The binder covered a patch of a Clostridium acyltransferase made mostly of β-strands and the loops between them, with helical residues at one edge. Aromatic and aliphatic side chains lay there among glycines and small polar residues. The binder was a helical miniprotein of 63 residues. All structures and outcomes described here were computed, and none was tested in the laboratory.

Target sequence: MSVTSVLIKCIKWSLSFVRLLRIKLVYGRKVELHLFHGKPVYIGKNCSFKVIGEGKIIIHGAVYFDDYCTVLADNGRIVIENSTYFNTFSRLISKGEINIAQGCMFGSNVSIYDHDISLEVKEFGQKYSVKPVKIGEYVWCGINTVVTKNLKSNVLHVGNPVVYKKVSIPLMDRKHR

Starting binder sequence: QYFEFMDPKMMKKLRKILKENTDLTSEQIDEVMQLLAERVEESGSPGQAVDILEEVIAEVQRQ

Predicted starting complex, target first:
């Protein structure tokens, strides 16, 4: 590893630390950031962490967010266990509950939502159907996956075999009626 | 090395998942695991492991 590579890595981690401090200063106890065996959360550039209303974010260390990720607890609770990786442009948006167990890996542009648009638009305050999303241990999701349902542990979601088919959105992430 | 976030338990689980969810032989799975480690190290980003894995699987399957 070159001296230049070491310096760049040090700068990236220093900037991540500043970003974590800013998030903690803004949201206080609404964002809990824990270490896992001394390993912290890494946050890349231009990530957005927001808590609205009664939302809460809990991250149990050794979690890596690449650049341009979004974590939004919009009156929802997001819990992310250790050793989990989010590649660029991935997003988690919770209006209820998103729980991600340890050891998960999410490719670029992965979206995790615990809500969907209600089919009954006449109902005030029920524009969204909200159900918890629980992602098991060691789940690997490929690029451009949309997750709206529970995912079982030890599952690999790779490949996008056909355009227009829902295989680019794994069957387990469909909201089913 | 560069796999501080990719602990041995994750690699063991990936090997098992590949065995259960693909037509790869044990030798091909060994090749996938080796190529993944090399390319993730080259990328310098542990967050790209899933994207690299998908490419590596496809490459090994074409052989």
């Amino acid at each position: 590893m070159s001296v230049t590579s070491v310096l760049i890595k040090c700068i990236k981690w220093s900037l991540s630390f500043v970003r974590l401090l800013r998030i903690k200063l803004v949201y206080g106890r609404k964002v809990e950031l824990h270490l896992f065996h001394g390993k912290p959360v890494y946050i890349g550039k231009n990530c957005s962490f927001k808590v609205i209303g009664e939302g809460k974010i809990i991250i149990h260390g050794a979690v890596y967010f690449d650049d341009y990720c979004t974590v939004l607890a919009d009156n929802g609770r997001i819990v992310i266990e250790n050793s989990t990786y989010f590649n660029t442009f991935s997003r988690l948006i919770s209006k209820g509950e998103i729980n991600i167990a340890q050891g998960c890996m999410f490719g670029s542009n992965v979206s995790i939502y615990d809500h969907d648009i209600s089919l009954e638009v006449k109902e005030f305050g029920q524009k969204y159907s909200v159900k918890p999303v629980k992602i098991g241990e060691y789940v690997w999701c490929g690029i451009n996956t949309v997750v709206t349902k529970n995912l079982k542990s030890n599952v690999l979601h790779v490949g996008n075999p056909v355009v227009y088919k829902k295989v680019s959105i794994p069957l387990m992430d469909r909201k089913h009626r | 090395q560069y796999f501080e976030f990719m602990d041995p338990k994750m690699m063991k689980k990936l090997r098992k998942i590949l065995k259960e969810n693909t037509d790869l032989t044990s030798e091909q799975i060994d090749e996938v695991m080796q190529l993944l480690a090399e390319r993730v190290e080259e990328s310098g980003s542990p967050g790209q492991a899933v994207d690299i894995l998908e490419e590596v699987i496809a490459e090994v399957q074409r052989q």

Each mutant was made from the working design, the best one up to that point, and compared with it. Substitutions always refer to the binder.

## Mutant 1: positions 47 and 53

Gly47 was changed to Pro and Leu53 to Gly, both in the third helix. The starting design had no reliable placement on the target, so neither residue had known partners. The pair was predicted to weaken binding and was dropped. The mutant could not be placed either, leaving no contacts to explain the result, though proline and glycine can both destabilize a helix.

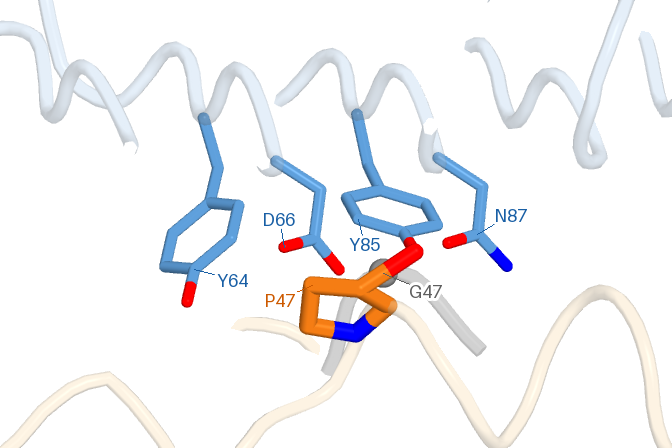
Gly47 to Pro near target Tyr64, Asp66, Tyr85 and Asn87, with the old side chain in gray, the new one in orange and target residues in blue. Here and below, any dashes link polar atoms that lie close in one sampled model; only those that persist from model to model count as bonds in the text.

## Mutant 2: positions 21 and 47

Asn21 to Gln, in the first helix, was combined with Gly47 to Ala, again in the unplaced starting design. This mutant was expected to be a much stronger binder and became the working design. Gln21 hydrogen-bonded to the backbone of target Asn154 and Leu156. Ala47 rested against target Tyr64, Asp66 and Asn87, and its backbone hydrogen-bonded to Asn87. Glutamine's longer reach and alanine's preference for helices may both have helped, but their effects could not be separated.

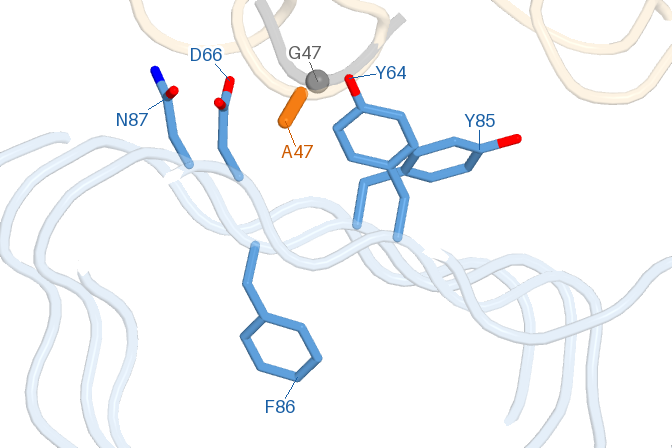
Gly47 to Ala, with target Tyr64, Asp66, Tyr85 and Asn87.

## Mutant 3: position 51

Asp51, in the third helix, was changed to Asn. It had hydrogen-bonded to target Asn87 and Ser108, including the serine's backbone, and lain against Ile143. The substitution was predicted to impair binding and was not kept. Asn51 made the same contacts, so these did not explain the loss. A charged carboxylate may accept stronger hydrogen bonds here than a neutral amide.

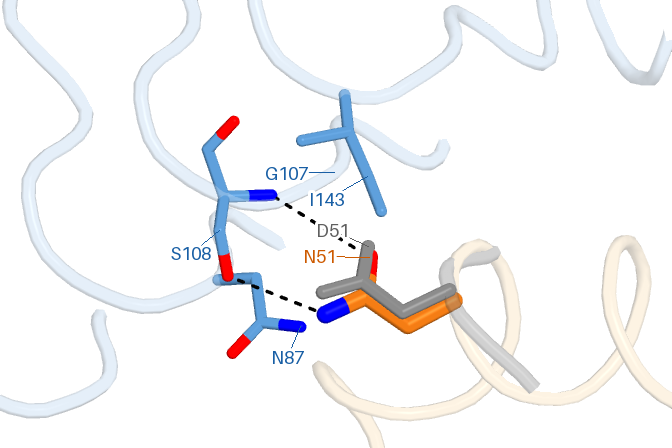
Asp51 to Asn, with target Asn87, Gly107, Ser108 and Ile143.

## Mutant 4: positions 48 and 58

Gln48 and Ala58, both in the third helix, each became Ser. Gln48 had hydrogen-bonded to target Asn87, while Ala58 had no lasting contact. Predicted binding was about the same, and the working design stayed. Ser48 only grazed Asn87, and Ser58 found no partner. Binder Met6 gained contact with target Met105, while Ala47 lost its Asp66 contact and its bond to Asn87, and Glu54 lost its bond to the target's Gly159 backbone. The Gln48 bond seemed dispensable.

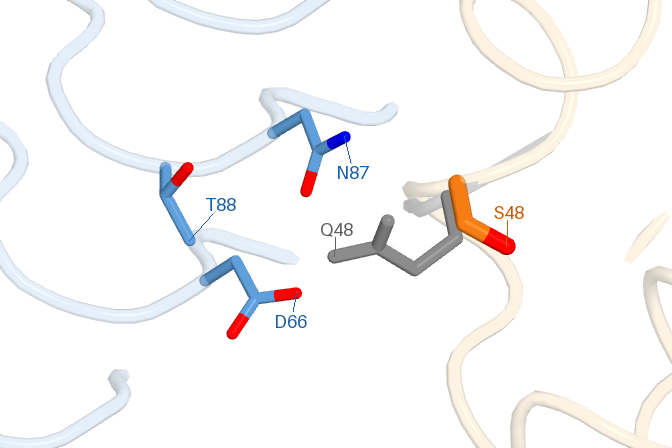
Gln48 to Ser, with target Asp66, Asn87 and Thr88.

## Mutant 5: positions 21 and 41

Gln21, which bonded to the backbone of target Asn154 and Leu156, was changed to Arg. Glu41, in the second helix and without a steady partner, was changed to Lys. The result was a much poorer predicted binder and was discarded. Arg21 merely brushed Asn154, and Lys41 made no steady contact. The lost backbone bonds were a likely cause, since an amide can both donate and accept hydrogen bonds whereas arginine's side chain only donates. The charge reversal at 41 may also have contributed.

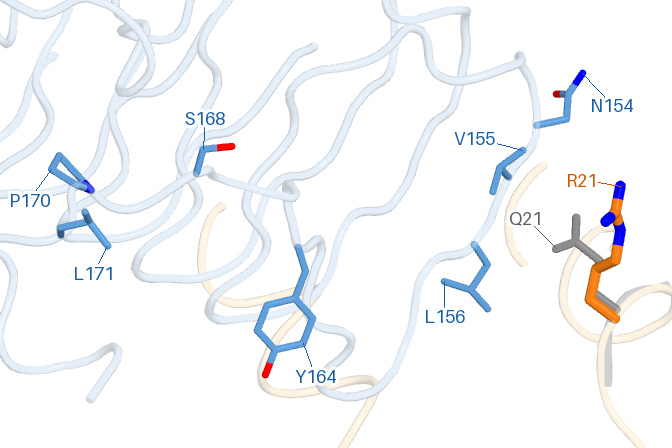
Gln21 to Arg, with target Asn154, Val155 and Leu156.

## Mutant 6: positions 14 and 61

Leu14 to Val, in the first helix, came with Gln61 to Asp, in the third. Leu14 had packed against target Trp140, and Gln61 had no consistent contact. Together they were predicted to weaken binding greatly, and neither was kept. The binder could no longer be placed reliably. Valine is shorter and less suited to helices, so it may have supported Trp140 poorly, although Asp61 could not be ruled out.

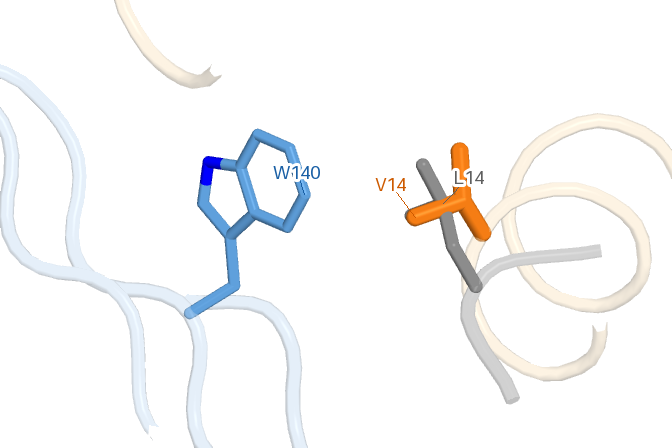
Leu14 to Val, with target Trp140.

## Mutant 7: position 49

Ala49, in the third helix and touching target Trp140, was changed to Gly. The mutant was expected to be a much weaker binder and was set aside. Gly49 had no steady contact. Binder Ala47 came away from target Tyr64 and Asp66, while Asp51 gained packing against target Gly107 and Ser108. In this design, removing the methyl group apparently let the helix shift.

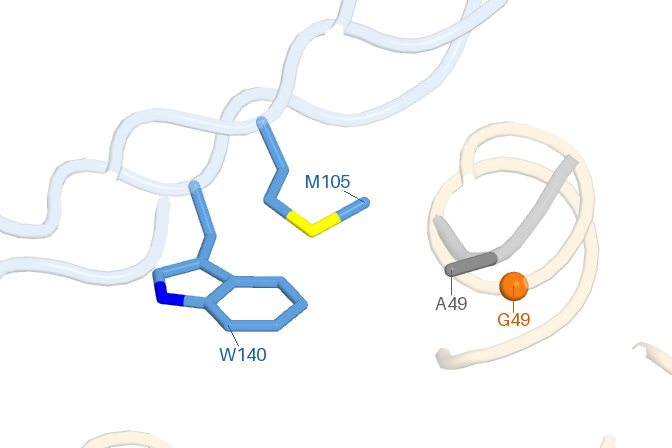
Ala49 to Gly, with target Met105 and Trp140.

## Mutant 8: position 49

The same Ala49, beside target Trp140, was next changed to Tyr. This was predicted to impair binding severely, so alanine stayed. No dependable binding arrangement emerged. A large aromatic ring probably could not fit where the helix ran so close to the target.

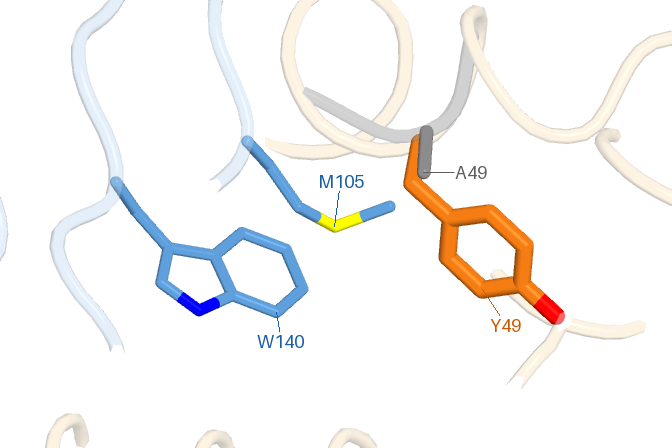
Ala49 to Tyr, with target Met105 and Trp140.

## Mutant 9: position 45

Ser45, in the loop leading into the third helix, hydrogen-bonded to target Asp66 and was changed to Phe. The mutant was a far poorer predicted binder and was dropped. Its position on the target was uncertain. Phenylalanine has no hydroxyl to offer Asp66, and its bulk may have crowded this junction.

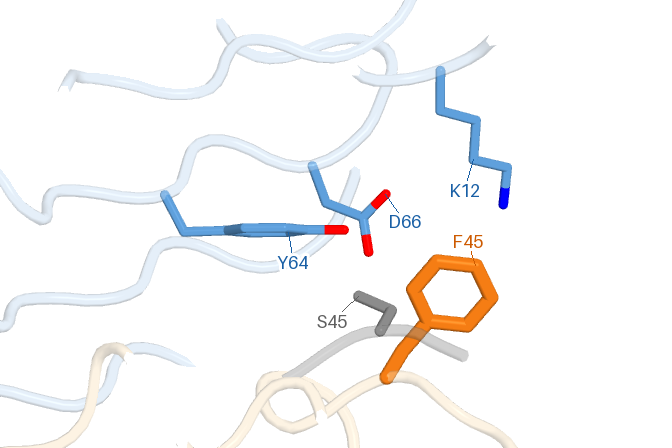
Ser45 to Phe, with target Lys12, Tyr64 and Asp66.

## Mutant 10: positions 53 and 54

Leu53 to Gln and Glu54 to Phe altered neighbors in the third helix. Leu53 had packed against target Trp140, and Glu54 had touched Val158 and hydrogen-bonded to the Gly159 backbone. The pair was predicted to weaken binding sharply and was not carried forward. The complex had no reliable structure. A polar amide beside the tryptophan, or a bulky ring in place of a hydrogen-bond acceptor, could each have been responsible.

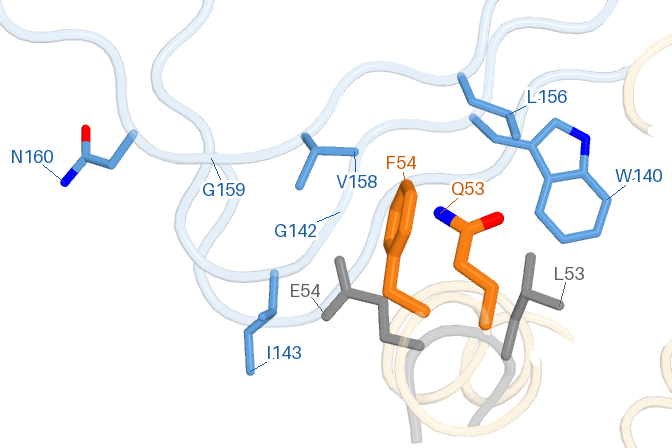
Leu53 to Gln and Glu54 to Phe, with target Trp140, Val158 and Gly159.

## Mutant 11: position 50

Val50, in the third helix, was changed to Ala. It had contacted target Met105, Phe106, Gly107 and Trp140. The substitution was predicted to improve binding and entered the working design. Ala50 touched only Met105, while binder Asp51 moved its packing from target Ile143 to Gly107. Despite the reduced contact, the smaller, helix-favoring residue may have let the helix sit more comfortably on the strands.

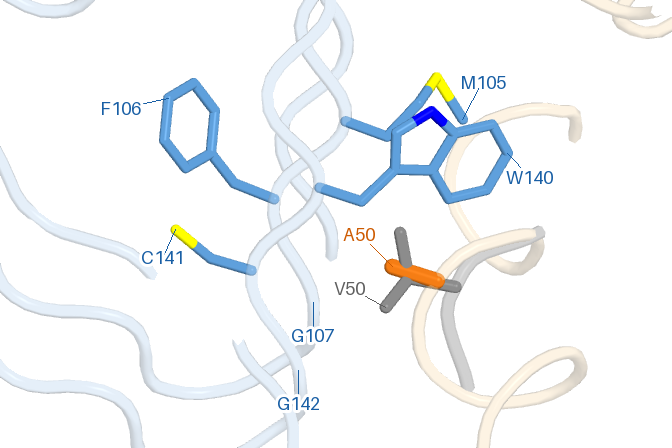
Val50 to Ala, with target Met105, Phe106, Gly107 and Trp140.

## Mutant 12: position 46

Pro46, at the start of the third helix, lay against target Tyr64 and Tyr85 and was changed to Arg. The mutant was expected to be a much weaker binder, and proline was retained. Arg46 touched and hydrogen-bonded to Tyr85 but missed Tyr64, and binder Glu54 lost its bond to the target's Gly159 backbone. Proline's compact, rigid ring probably suited the tyrosines better than a flexible charged chain.

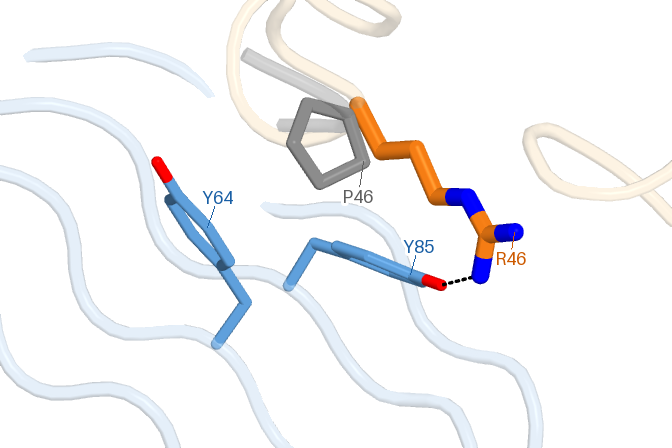
Pro46 to Arg, with target Tyr64 and Tyr85.

## Mutant 13: position 49

Ala49 to Gly was tried again, now beside Ala50. In this design Ala49 touched target Met105 as well as Trp140. Predicted binding was essentially unchanged, and Ala49 remained. Gly49 made only glancing contact with those residues. The contrast with mutant 7 suggested that the methyl group mattered less once position 50 was small, perhaps because the helix was already better seated.

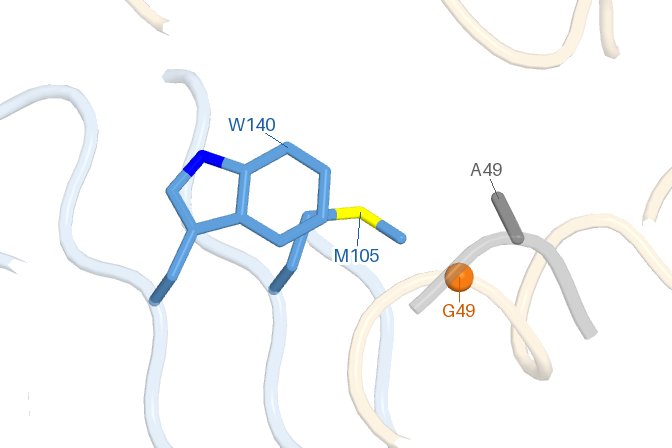
Ala49 to Gly, with target Met105 and Trp140.

## Mutant 14: positions 6 and 9

Met6 to Ile, in the N-terminal loop, was paired with binder Lys9 to Glu, in the first helix. Met6 had no steady partner, and Lys9 had lain against target Tyr138. This was a better predicted binder, and both substitutions were carried forward. Ile6 packed against target Met105, while Glu9 kept the Tyr138 contact. The added hydrophobic packing was a plausible reason, but the charge reversal may have mattered too.

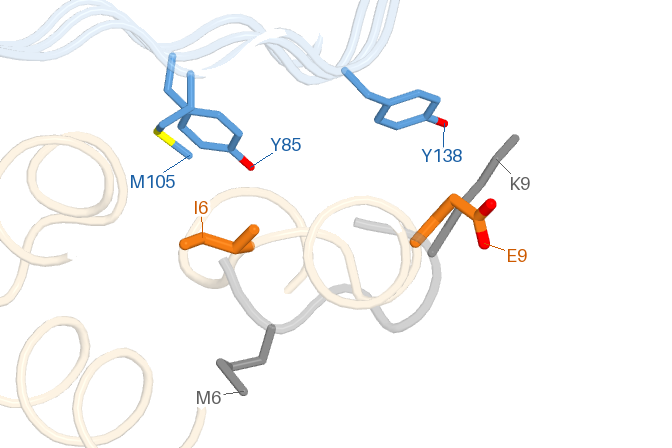
Met6 to Ile and Lys9 to Glu, with target Tyr85, Met105 and Tyr138.

## Mutant 15: position 48

Gln48, hydrogen-bonded to target Asn87, was changed to Lys. The substitution made little difference to predicted binding and was not adopted. Lys48 kept the Asn87 bond and added a salt bridge to target Asp66. The cost of desolvating the charges and fixing a flexible side chain may have offset the new interaction.

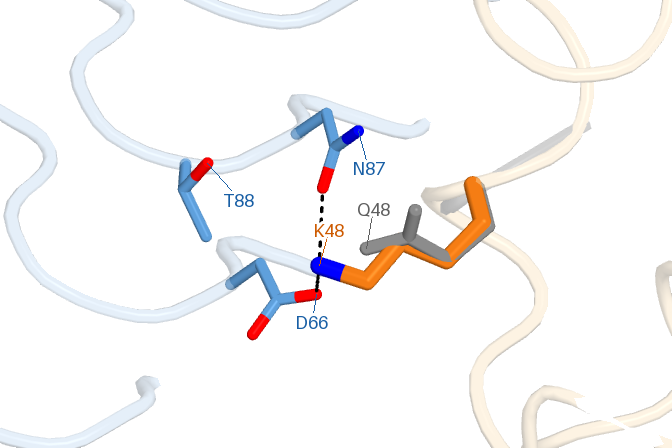
Gln48 to Lys, with target Asp66, Asn87 and Thr88.

## Mutant 16: position 45

Ser45, the loop residue bonded to target Asp66, was changed to Asn. This was predicted to weaken binding, so serine stayed. Asn45 still bonded to Asp66, and binder Ala47 gained contact with target Tyr85. However, binder Ile6, Met10 and Pro46 lost contact with target Met105, Ser83 and Tyr64, respectively. The larger side chain may have nudged the binder out of position, which would also fit the result with Phe.

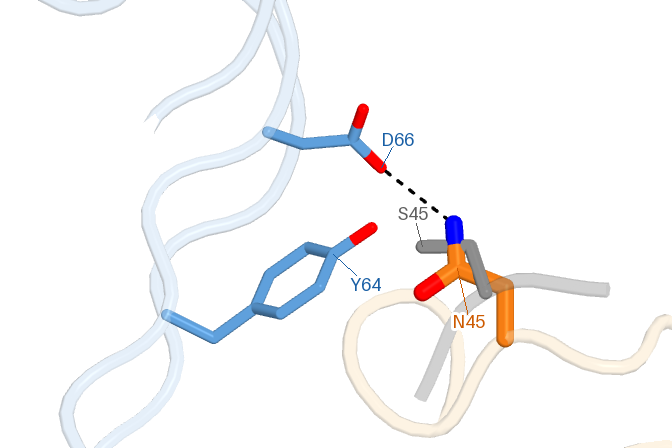
Ser45 to Asn, with target Tyr64 and Asp66.

## Mutant 17: positions 13 and 47

Lys13 to Pro, in the first helix, accompanied Ala47 to Leu. Lys13 had rested on target Tyr138. Ala47 had touched target Tyr64, Asp66 and Asn87, with a backbone hydrogen bond to Asn87. The mutant was a much poorer predicted binder and was discarded. It could not be placed with confidence. Proline may have broken the helix, leucine may have been too large, or both.

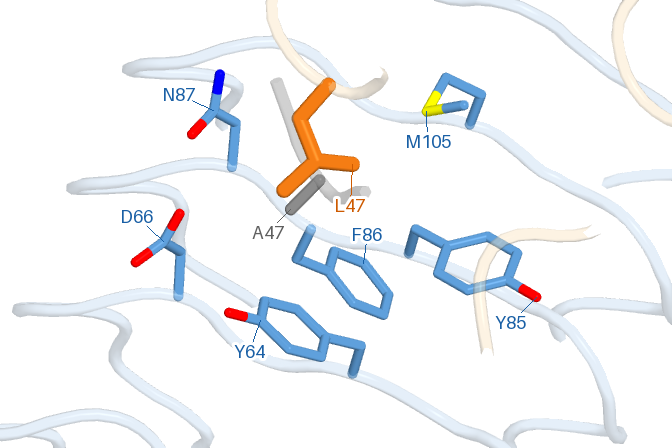
Ala47 to Leu, with target Tyr64, Asp66, Tyr85 and Asn87.

## Mutant 18: position 17

Ile17, in the first helix, touched target Asn154 and Leu156 and was changed to Met. The substitution was predicted to strengthen binding and was kept. Met17 held those contacts and also reached target Val155, while binder Leu18 gained contact with Leu156. The longer, unbranched side chain probably followed this stretch of the target more closely.

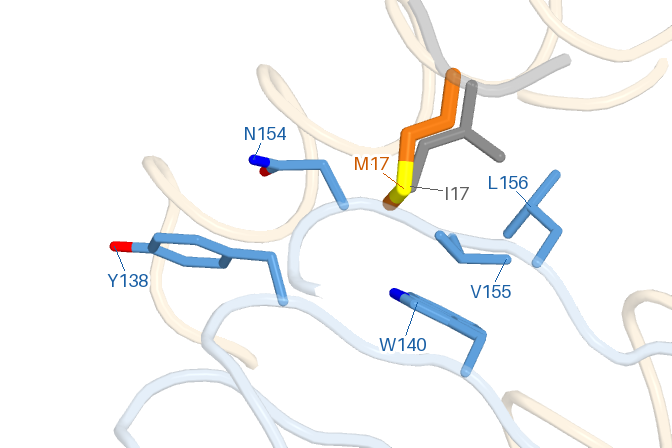
Ile17 to Met, with target Asn154, Val155 and Leu156.

## What the predictions favored

Mutant 18 was the best design overall. It carried Met6 to Ile, Lys9 to Glu, Ile17 to Met, Asn21 to Gln, Gly47 to Ala and Val50 to Ala. It had a confidently modelled interface and was expected to be a much stronger binder than the starting design.

Final binder sequence: QYFEFIDPEMMKKLRKMLKEQTDLTSEQIDEVMQLLAERVEESGSPAQAADILEEVIAEVQRQ

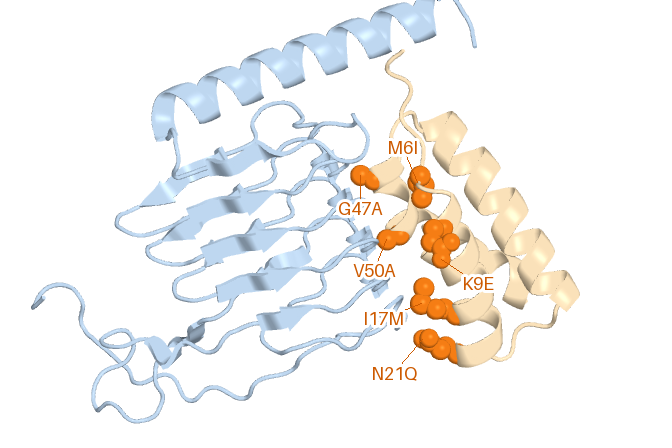
The final complex, with the target in pale blue, the binder in pale orange and side chains that differ from the start as orange spheres.

The predictions favored small residues where the third helix met the target: Ser45 bonded to target Asp66, Pro46 against Tyr64 and Tyr85, and alanines at 47, 49 and 50. Asp was preferred to Asn at 51, facing target Asn87 and Ser108. Position 48 tolerated different polar side chains.

Hydrophobic residues formed much of the remaining interface. Binder Leu14 and Leu53 met target Trp140, Ile6 and Met10 met Met105, and Met17 and Leu18 met Leu156. Gln21 bonded to the target backbone nearby, and Glu54 lay against target Val158 and Gly159. The binder's N-terminal loop reached the helical edge, with Tyr2 on target Trp13 and Glu4 in a salt bridge with target Lys9. Of these binder positions, only 17 was varied alone, so the preferences at the others were less certain.

The predictions argued against larger side chains at 45, 46, 49 and 50 and, from paired substitutions only, against proline inside the first helix or replacing Gln21 and the leucines beside target Trp140. Overall they favored a close fit, with small residues along the third helix and flexible hydrophobic reach from the first, over simply adding contacts.